Replacements in a minibinder against a bacterial response regulatory domain

The target was a bacterial response regulatory domain-containing protein.

Target sequence: MSDNLQVLLLDDEPIVGRRLKPALAKIGCEVEVFEDPEAALARMAQKEFDVVVTDIRMDQIDGMQVLEFVRDRWPRSKVIMITGYAMMSLAREAMEKGAFDFIAKPFKPDDLRRVIAKAAKALGSSLDFEAVEMEKANG

Starting binder, 64 residues: MSEDLKQQVKALREEEDLEEKKFWTVIIIGDYEKLLSETKSKKEIKDYKEMIKILKEILEELNQ

Here is the predicted structure of the unmutated complex.
Amino acid sequence: MSDNLQVLLLDDEPIVGRRLKPALAKIGCEVEVFEDPEAALARMAQKEFDVVVTDIRMDQIDGMQVLEFVRDRWPRSKVIMITGYAMMSLAREAMEKGAFDFIAKPFKPDDLRRVIAKAAKALGSSLDFEAVEMEKANG
Amino acid sequence: MSEDLKQQVKALREEEDLEEKKFWTVIIIGDYEKLLSETKSKKEIKDYKEMIKILKEILEELNQ
């Protein structure tokens, strides 16, 4: 599998990652799944992901910390927040702080695939950055 | 119960795939049990208890 979109998926419930990873693989995503936000942050310190999907968790704003880290360390990466309806105000705060989008539970795998496809398009539509890189590679 | 929570119940009930509905019902119950254990707000305690009751009734129906 060449040309795979690199996706990190962070959710503390193991069955969420087990269900979503194969759904994303169908559209060409290479997914690394994490249940522990500290482990996910350690991984992202070593590797840039195109898309980071994280639950917006109530305890200690872990999803917000993930967002802040990614925005600072990997500004190209697109962060998508998974949220419950009780946490919609925090999801709106995440958008103000630069999250690319959020998706509310319950959602279908197809809903997540659409948001990731939108993120992938935004990454490919960074024309000025990509045009400069393409010119250097060809030149 | 707040309108946001009512909307979440509506979204869950509208799921047509029985296995997806069971999956999300279990996940969302856990979410609200955690929120309930962490809040000191009387309003939130009442809302989250009501939500958990509704969600467990949905899960019970799905397991028939």

All structures, and every judgment of whether a change raised, lowered or preserved binding, were computed rather than measured.

In the first trial, Glu20Asp was predicted to make the binder bind better. Glu20, in the binder's second helix, had rested against target Arg19 and formed a salt bridge with it. Aspartate kept only the bridge. Its shorter side chain may have held the charge in place with less flexibility, though the contacts alone did not explain the gain. This variant became the baseline, the best design so far, on which the next trial was built.

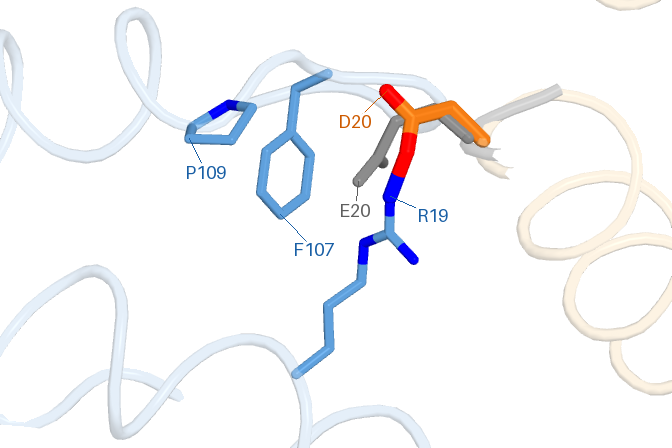
Glu20Asp near target Arg19, Phe107 and Pro109, with the old side chain gray, the new one orange and target residues blue. Each close-up shows one of several predicted models, with close polar atoms joined by dashes; only those that persist from model to model count as bonds in the text.

Ile27Trp underperformed the baseline in predicted binding. Ile27, also in the second helix, had lain against target Glu13, Ile15 and Val16. Tryptophan kept Val16, reached Leu20, Ile82 and Lys105, and hydrogen-bonded to Asp11 and Asp55. However, binder Trp24 lost its hydrogen bond to the backbone of target Phe107, and binder Leu5 left target Ala86. The large ring probably gained its contacts by disturbing the surrounding fit.

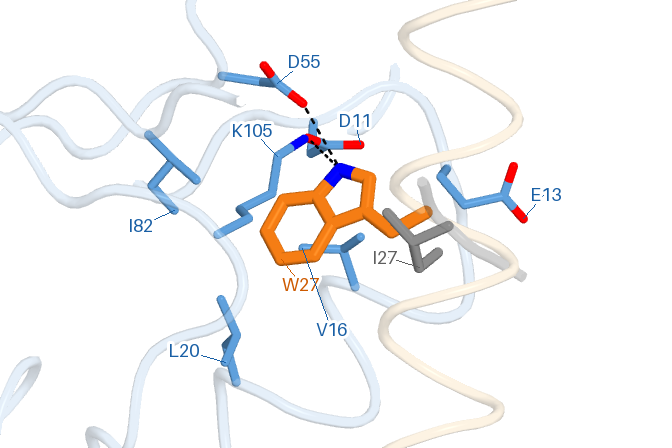
Ile27Trp with target Asp11, Glu13, Val16, Leu20, Asp55, Ile82 and Lys105.

Glu15Phe made the modelled binder stickier toward the target. In the loop between the binder's first two helices, Glu15 had only grazed target Lys108. Phenylalanine lay against Pro106, Phe107 and Lys108, and binder Leu12 and Ile28 gained contact with Pro106, although a few contacts with Tyr85 and Lys105 were lost. An aromatic ring plausibly suited this stretch because it could cover proline, phenylalanine and the hydrocarbon stem of lysine. The replacement joined the baseline.

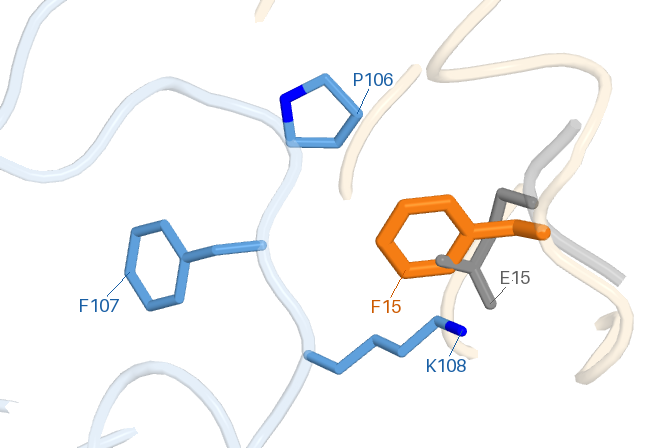
Glu15Phe with target Pro106, Phe107 and Lys108.

Binding was next evaluated for Phe15Tyr, which neither helped nor hurt appreciably in the prediction. Tyrosine covered the same three target residues and added a hydrogen bond to the Phe107 backbone. A new hydrogen bond can bring little net gain, since both partners must first give up water. Phe15 stayed.

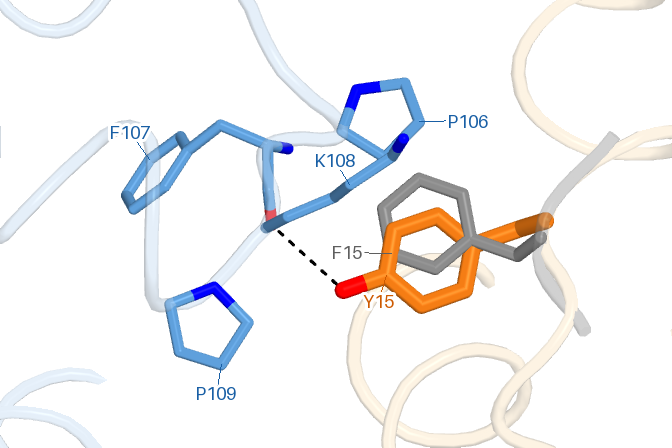
Phe15Tyr with target Pro106, Phe107, Lys108 and Pro109.

Given Phe15Ala, the variant was expected to fall short of the baseline. Alanine's methyl group made no lasting contact with the target. Together with the glutamate and tyrosine results, this suggested that the value of the position lay in a ring covering target Pro106 through Lys108.

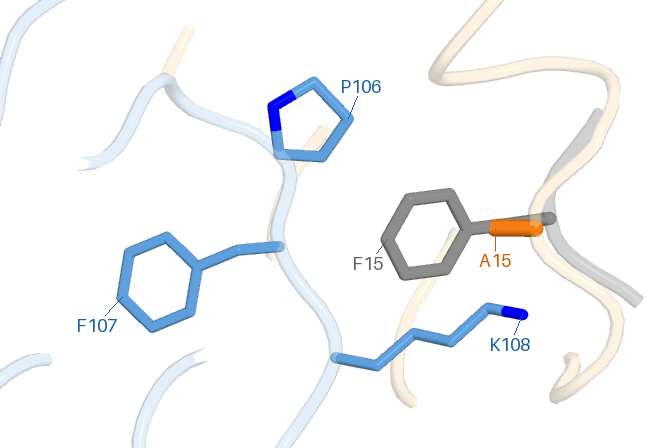
Phe15Ala with target Pro106, Phe107 and Lys108.

With Leu12Tyr, predicted recognition of the target deteriorated sharply. Both side chains touched target Pro106 from the binder's first helix, and the variant even gained contacts elsewhere, including a hydrogen bond from binder Gln8 to the backbone of target Tyr85. The contacts did not account for so large a decline.

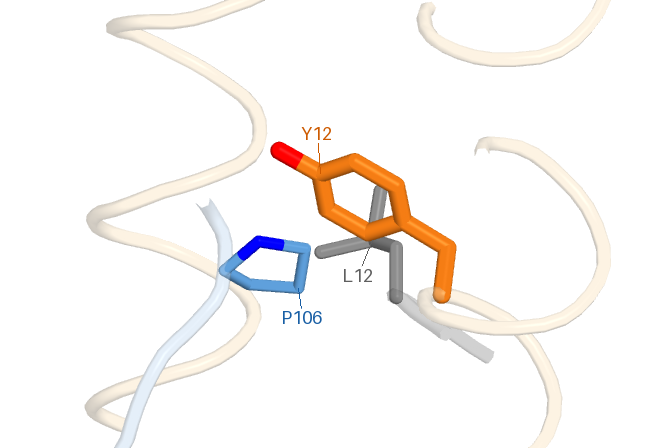
Leu12Tyr with target Pro106.

When Phe23Tyr+Glu38Arg was made, the binder was predicted to bind worse. Phe23, in the second helix, had covered target Ile15, Val16 and Arg19, and tyrosine lost Val16. Farther along that helix, Glu38 had formed a salt bridge with target Arg57 while sitting near the like-charged Asp59. Arginine reversed this arrangement, pairing with Asp59 but approaching Arg57. This trial alone could not divide the loss between the two replacements.

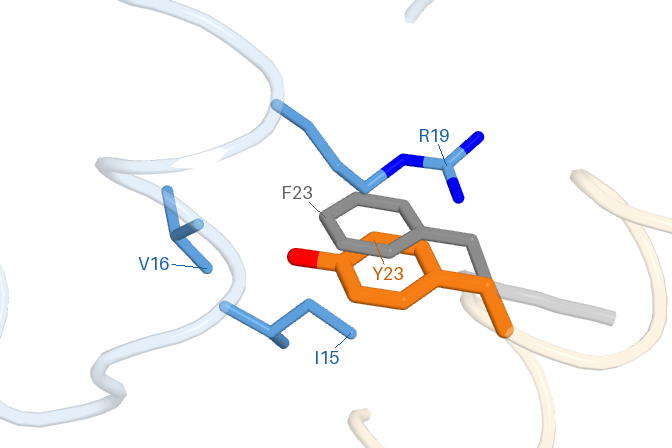
Phe23Tyr with target Ile15, Val16 and Arg19.

Phe23Tyr on its own underperformed the baseline in computed binding. This time the ring kept target Ile15 and Val16 but lost Arg19. In neither model did tyrosine cover all three, perhaps because its hydroxyl shifted the ring on this largely nonpolar patch. The preceding loss could therefore have occurred without Glu38Arg.

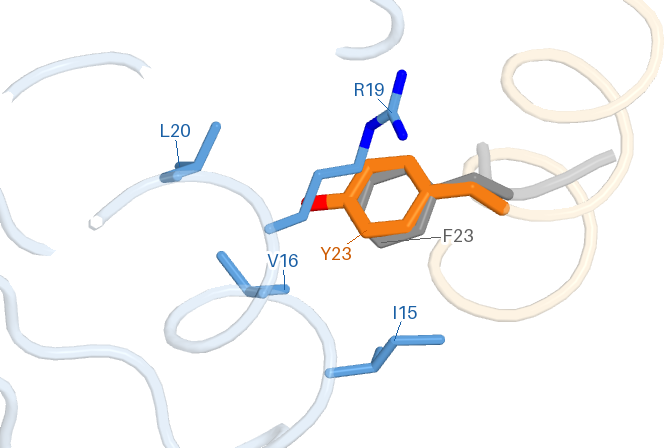
Phe23Tyr with target Ile15, Val16, Arg19 and Leu20.

Ile27Ser left the modelled binder far less sticky toward the target. Serine hydrogen-bonded to target Lys105 but gave up isoleucine's contacts with Glu13, Ile15 and Val16. Since a small polar residue and a bulky aromatic one had both fared worse, the site appeared to favor a medium-sized hydrophobic side chain.

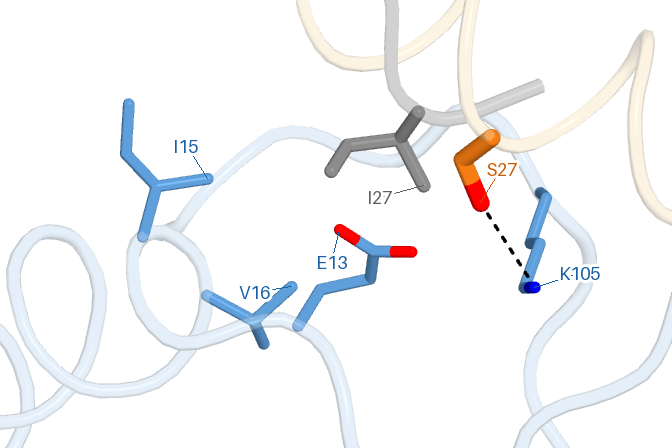
Ile27Ser with target Glu13, Ile15, Val16 and Lys105.

Gln8Val, when evaluated, hurt predicted binding. From the first helix, Gln8 had leaned on target Tyr85 and hydrogen-bonded to the backbone of Lys105. Valine retained Tyr85 but had no side-chain group able to make that bond, and binder Leu5 lost target Ala86. A new hydrogen bond from the backbone of binder Glu14 to target Lys108 apparently did not compensate.

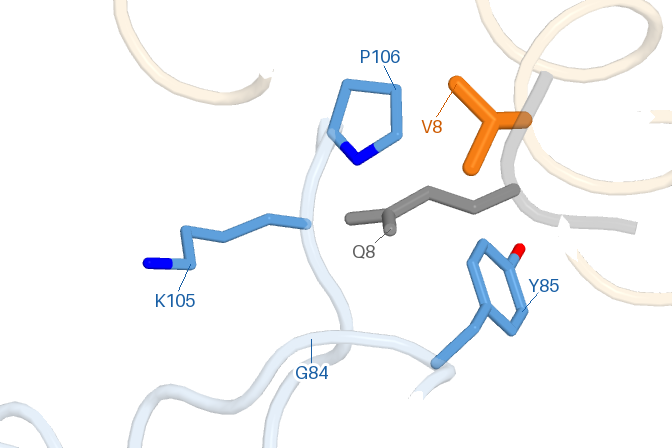
Gln8Val with target Gly84, Tyr85, Lys105 and Pro106.

Given Glu38Gly, the variant was expected to roughly equal the baseline. Glycine made no persistent target contact, removing both the salt bridge to Arg57 and the repulsion from Asp59. The two effects may have nearly cancelled, so a salt bridge needs to be read together with its neighboring charges. Glu38 was retained.

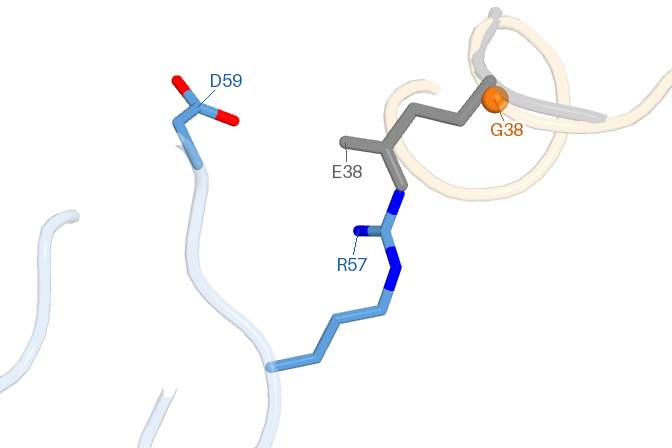
Glu38Gly with target Arg57 and Asp59.

With Phe23Leu+Trp24Tyr, recognition was predicted to deteriorate greatly. Leu23 reached only target Ile15. Beside it in the second helix, Tyr24 still touched target Lys105, Pro106 and Phe107 but lacked tryptophan's hydrogen bond to the Phe107 backbone. Binder Ile27 also lost target Ile15, and binder Ile28 lost Pro106. Shrinking two adjacent side chains seemed to loosen the center of the interface, although neither replacement was isolated.

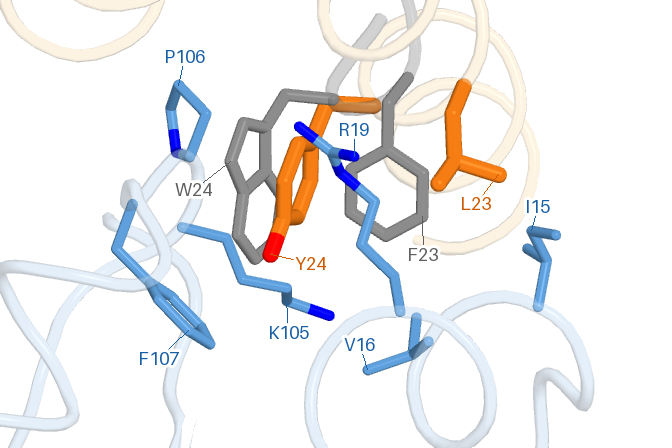
Trp24Tyr and Phe23Leu with target Ile15, Val16, Arg19, Lys105, Pro106 and Phe107.

When Ala11Val+Glu19Asp was made, the binder was predicted to bind better. In the first helix, valine kept alanine's contact with target Pro106 and offered more nonpolar surface. In the second helix, binder Glu19 had only brushed target Arg19, whereas aspartate formed a salt bridge with it. Either replacement could have contributed, and both entered the baseline.

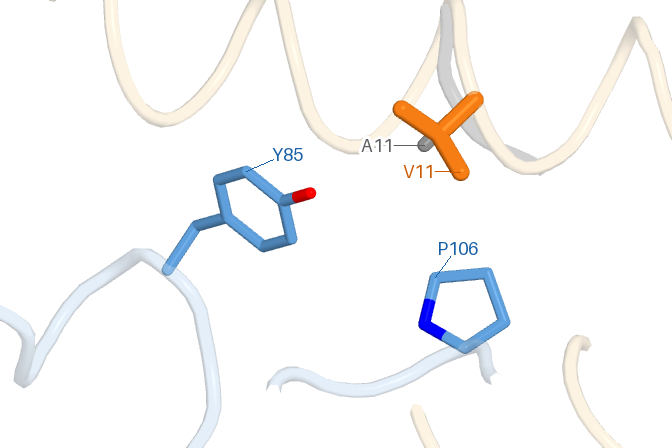
Ala11Val with target Tyr85 and Pro106.

Gln8Leu+Phe23Gln underperformed the new baseline by a wide predicted margin. Leu8 touched target Pro106 in place of glutamine's Tyr85 contact and Lys105 backbone hydrogen bond, while Gln23 kept only target Ile15. Three other binder contacts disappeared: Leu5 with Ala86, Asp19 with Arg19, and Ile27 with Ile15. With two parts of the interface altered together, neither could be singled out from this result.

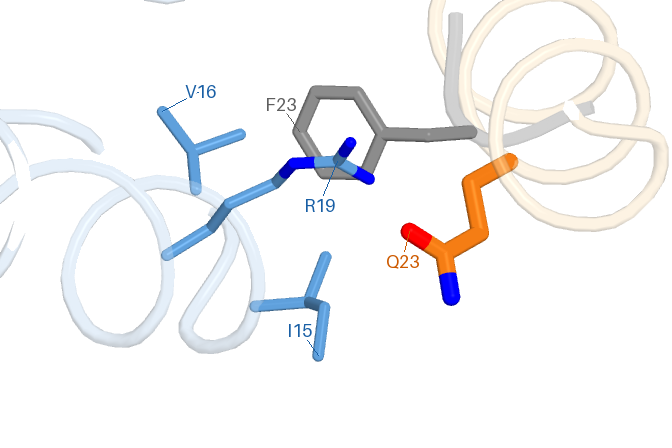
Phe23Gln with target Ile15, Val16 and Arg19.

Tyr48Leu rendered the modelled binder much less sticky. Tyr48, in the third helix, had made only a glancing contact with target Ala86, and leucine made no consistent one. Yet binder Leu5 and Tyr32 both lost Ala86, although Asp4 gained it, and binder Asp19 lost its salt bridge. Tyr48 may have supported the helices that face the target, a role its slight direct contact would not reveal.

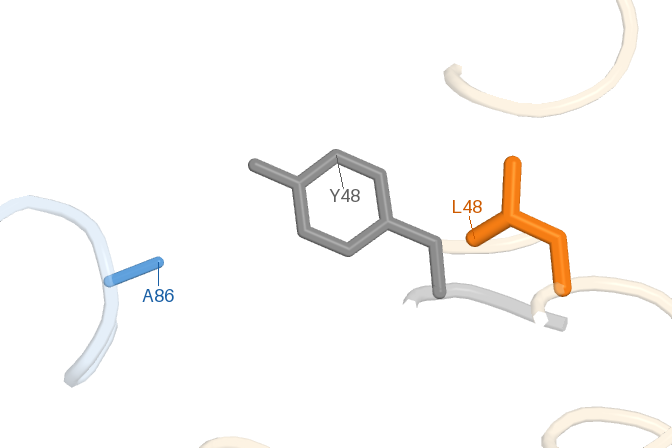
Tyr48Leu with target Ala86.

Binding was then evaluated for Phe23Gln alone, which hurt it severely in the prediction. Glutamine again touched only target Ile15, and the same contacts of binder Leu5, Asp19 and Ile27 vanished. A flexible polar chain was probably a poor substitute for a broad nonpolar ring. This replacement was enough to produce a large loss, leaving the effect of Gln8Leu unresolved.

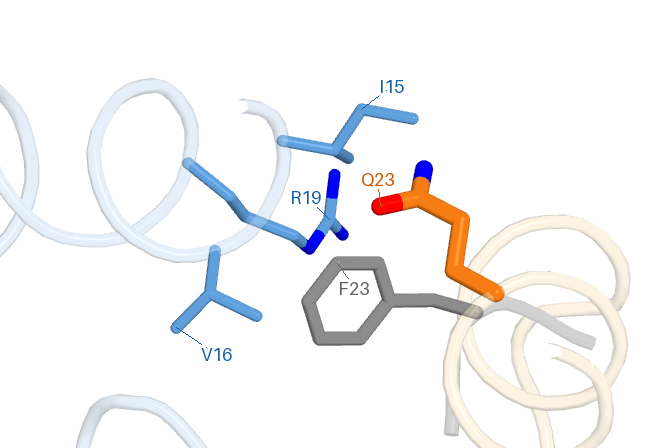
Phe23Gln with target Ile15, Val16 and Arg19.

Given Phe23His, the variant was expected to fall short of the baseline. Histidine's smaller, more polar ring contacted only target Ile15, while binder Ile27 lost Ile15 and binder Asp19 lost its salt bridge. The two alternative rings, histidine and tyrosine, cost less than glutamine, suggesting that a flat ring helped but that phenylalanine's size and hydrophobicity fitted best.

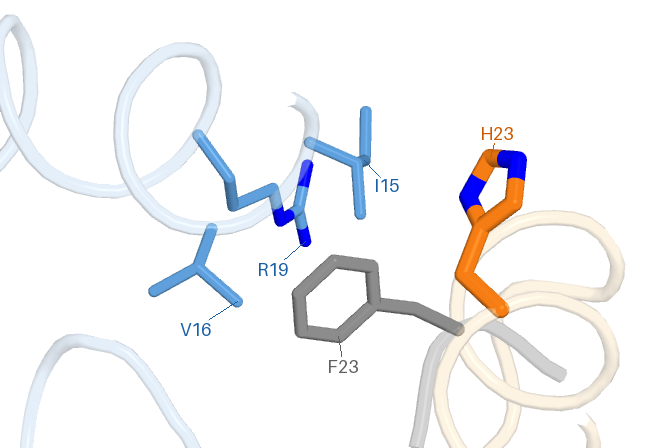
Phe23His with target Ile15, Val16 and Arg19.

With Asp19Gly, predicted recognition continued essentially unaltered. The salt bridge to target Arg19 gave way to a faint touch. That bridge therefore seemed dispensable, perhaps because binder Asp20 already paired with the same arginine. This hinted that Ala11Val had driven the earlier joint gain, though it was never tried alone. Asp19 stayed.

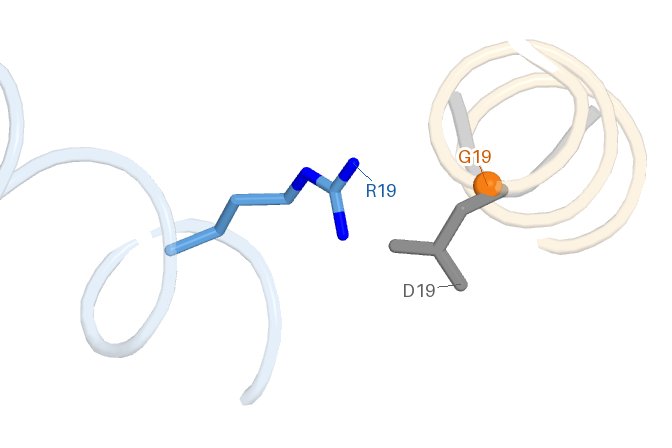
Asp19Gly with target Arg19.

When Asp20Tyr was made, the binder was predicted to bind worse. Tyrosine lay against target Arg19 and Pro109 but could not form aspartate's salt bridge. Here a negative charge, preferably on a short side chain, seemed more useful than added aromatic surface.

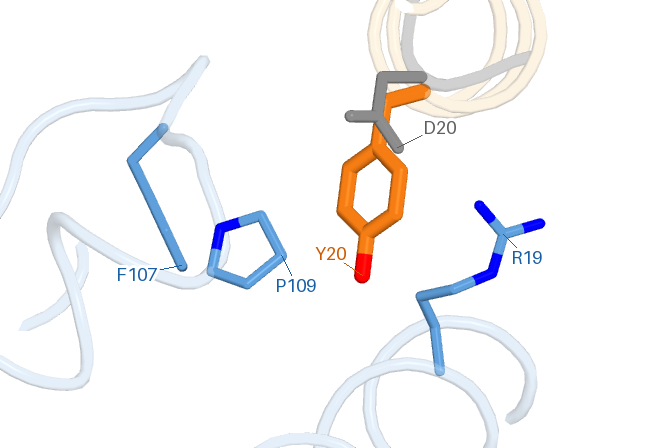
Asp20Tyr with target Arg19, Phe107 and Pro109.

The best design overall carried Ala11Val+Glu15Phe+Glu19Asp+Glu20Asp. It was predicted to bind far better than the starting design, and its interface was modelled with confidence.

Final binder sequence: MSEDLKQQVKVLREFEDLDDKKFWTVIIIGDYEKLLSETKSKKEIKDYKEMIKILKEILEELNQ

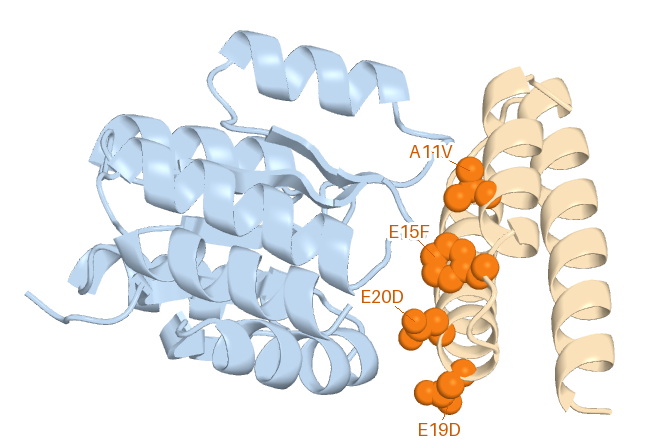
The final complex, with the target pale blue, the binder pale orange and side chains differing from the start as orange spheres.

For this target, the predictions favored covering two largely nonpolar patches with well-fitted side chains. Target Ile15 and Val16 were best served by phenylalanine at binder position 23 and isoleucine at 27. The target stretch from Lys105 to Lys108 favored phenylalanine or tyrosine at binder position 15 and leucine over tyrosine at 12, with Val11, Trp24 and Ile28 completing the cover. The best design also kept backbone hydrogen bonds from Gln8 to target Lys105 and from Trp24 to target Phe107, and it retained Tyr48 as a possible structural support.

Among the charges, the predictions favored aspartate at binder position 20, opposite target Arg19, while those at binder positions 19 and 38 could each be removed with little effect. Binder Asp31 paired with target Lys105, and binder Lys34 with target Asp12 and Asp59, but neither was varied. The changes to avoid were smaller or more polar residues at 23, very small or very bulky ones at 27, and removal of the ring at 15 or 48, the amide at 8 or the charge at 20.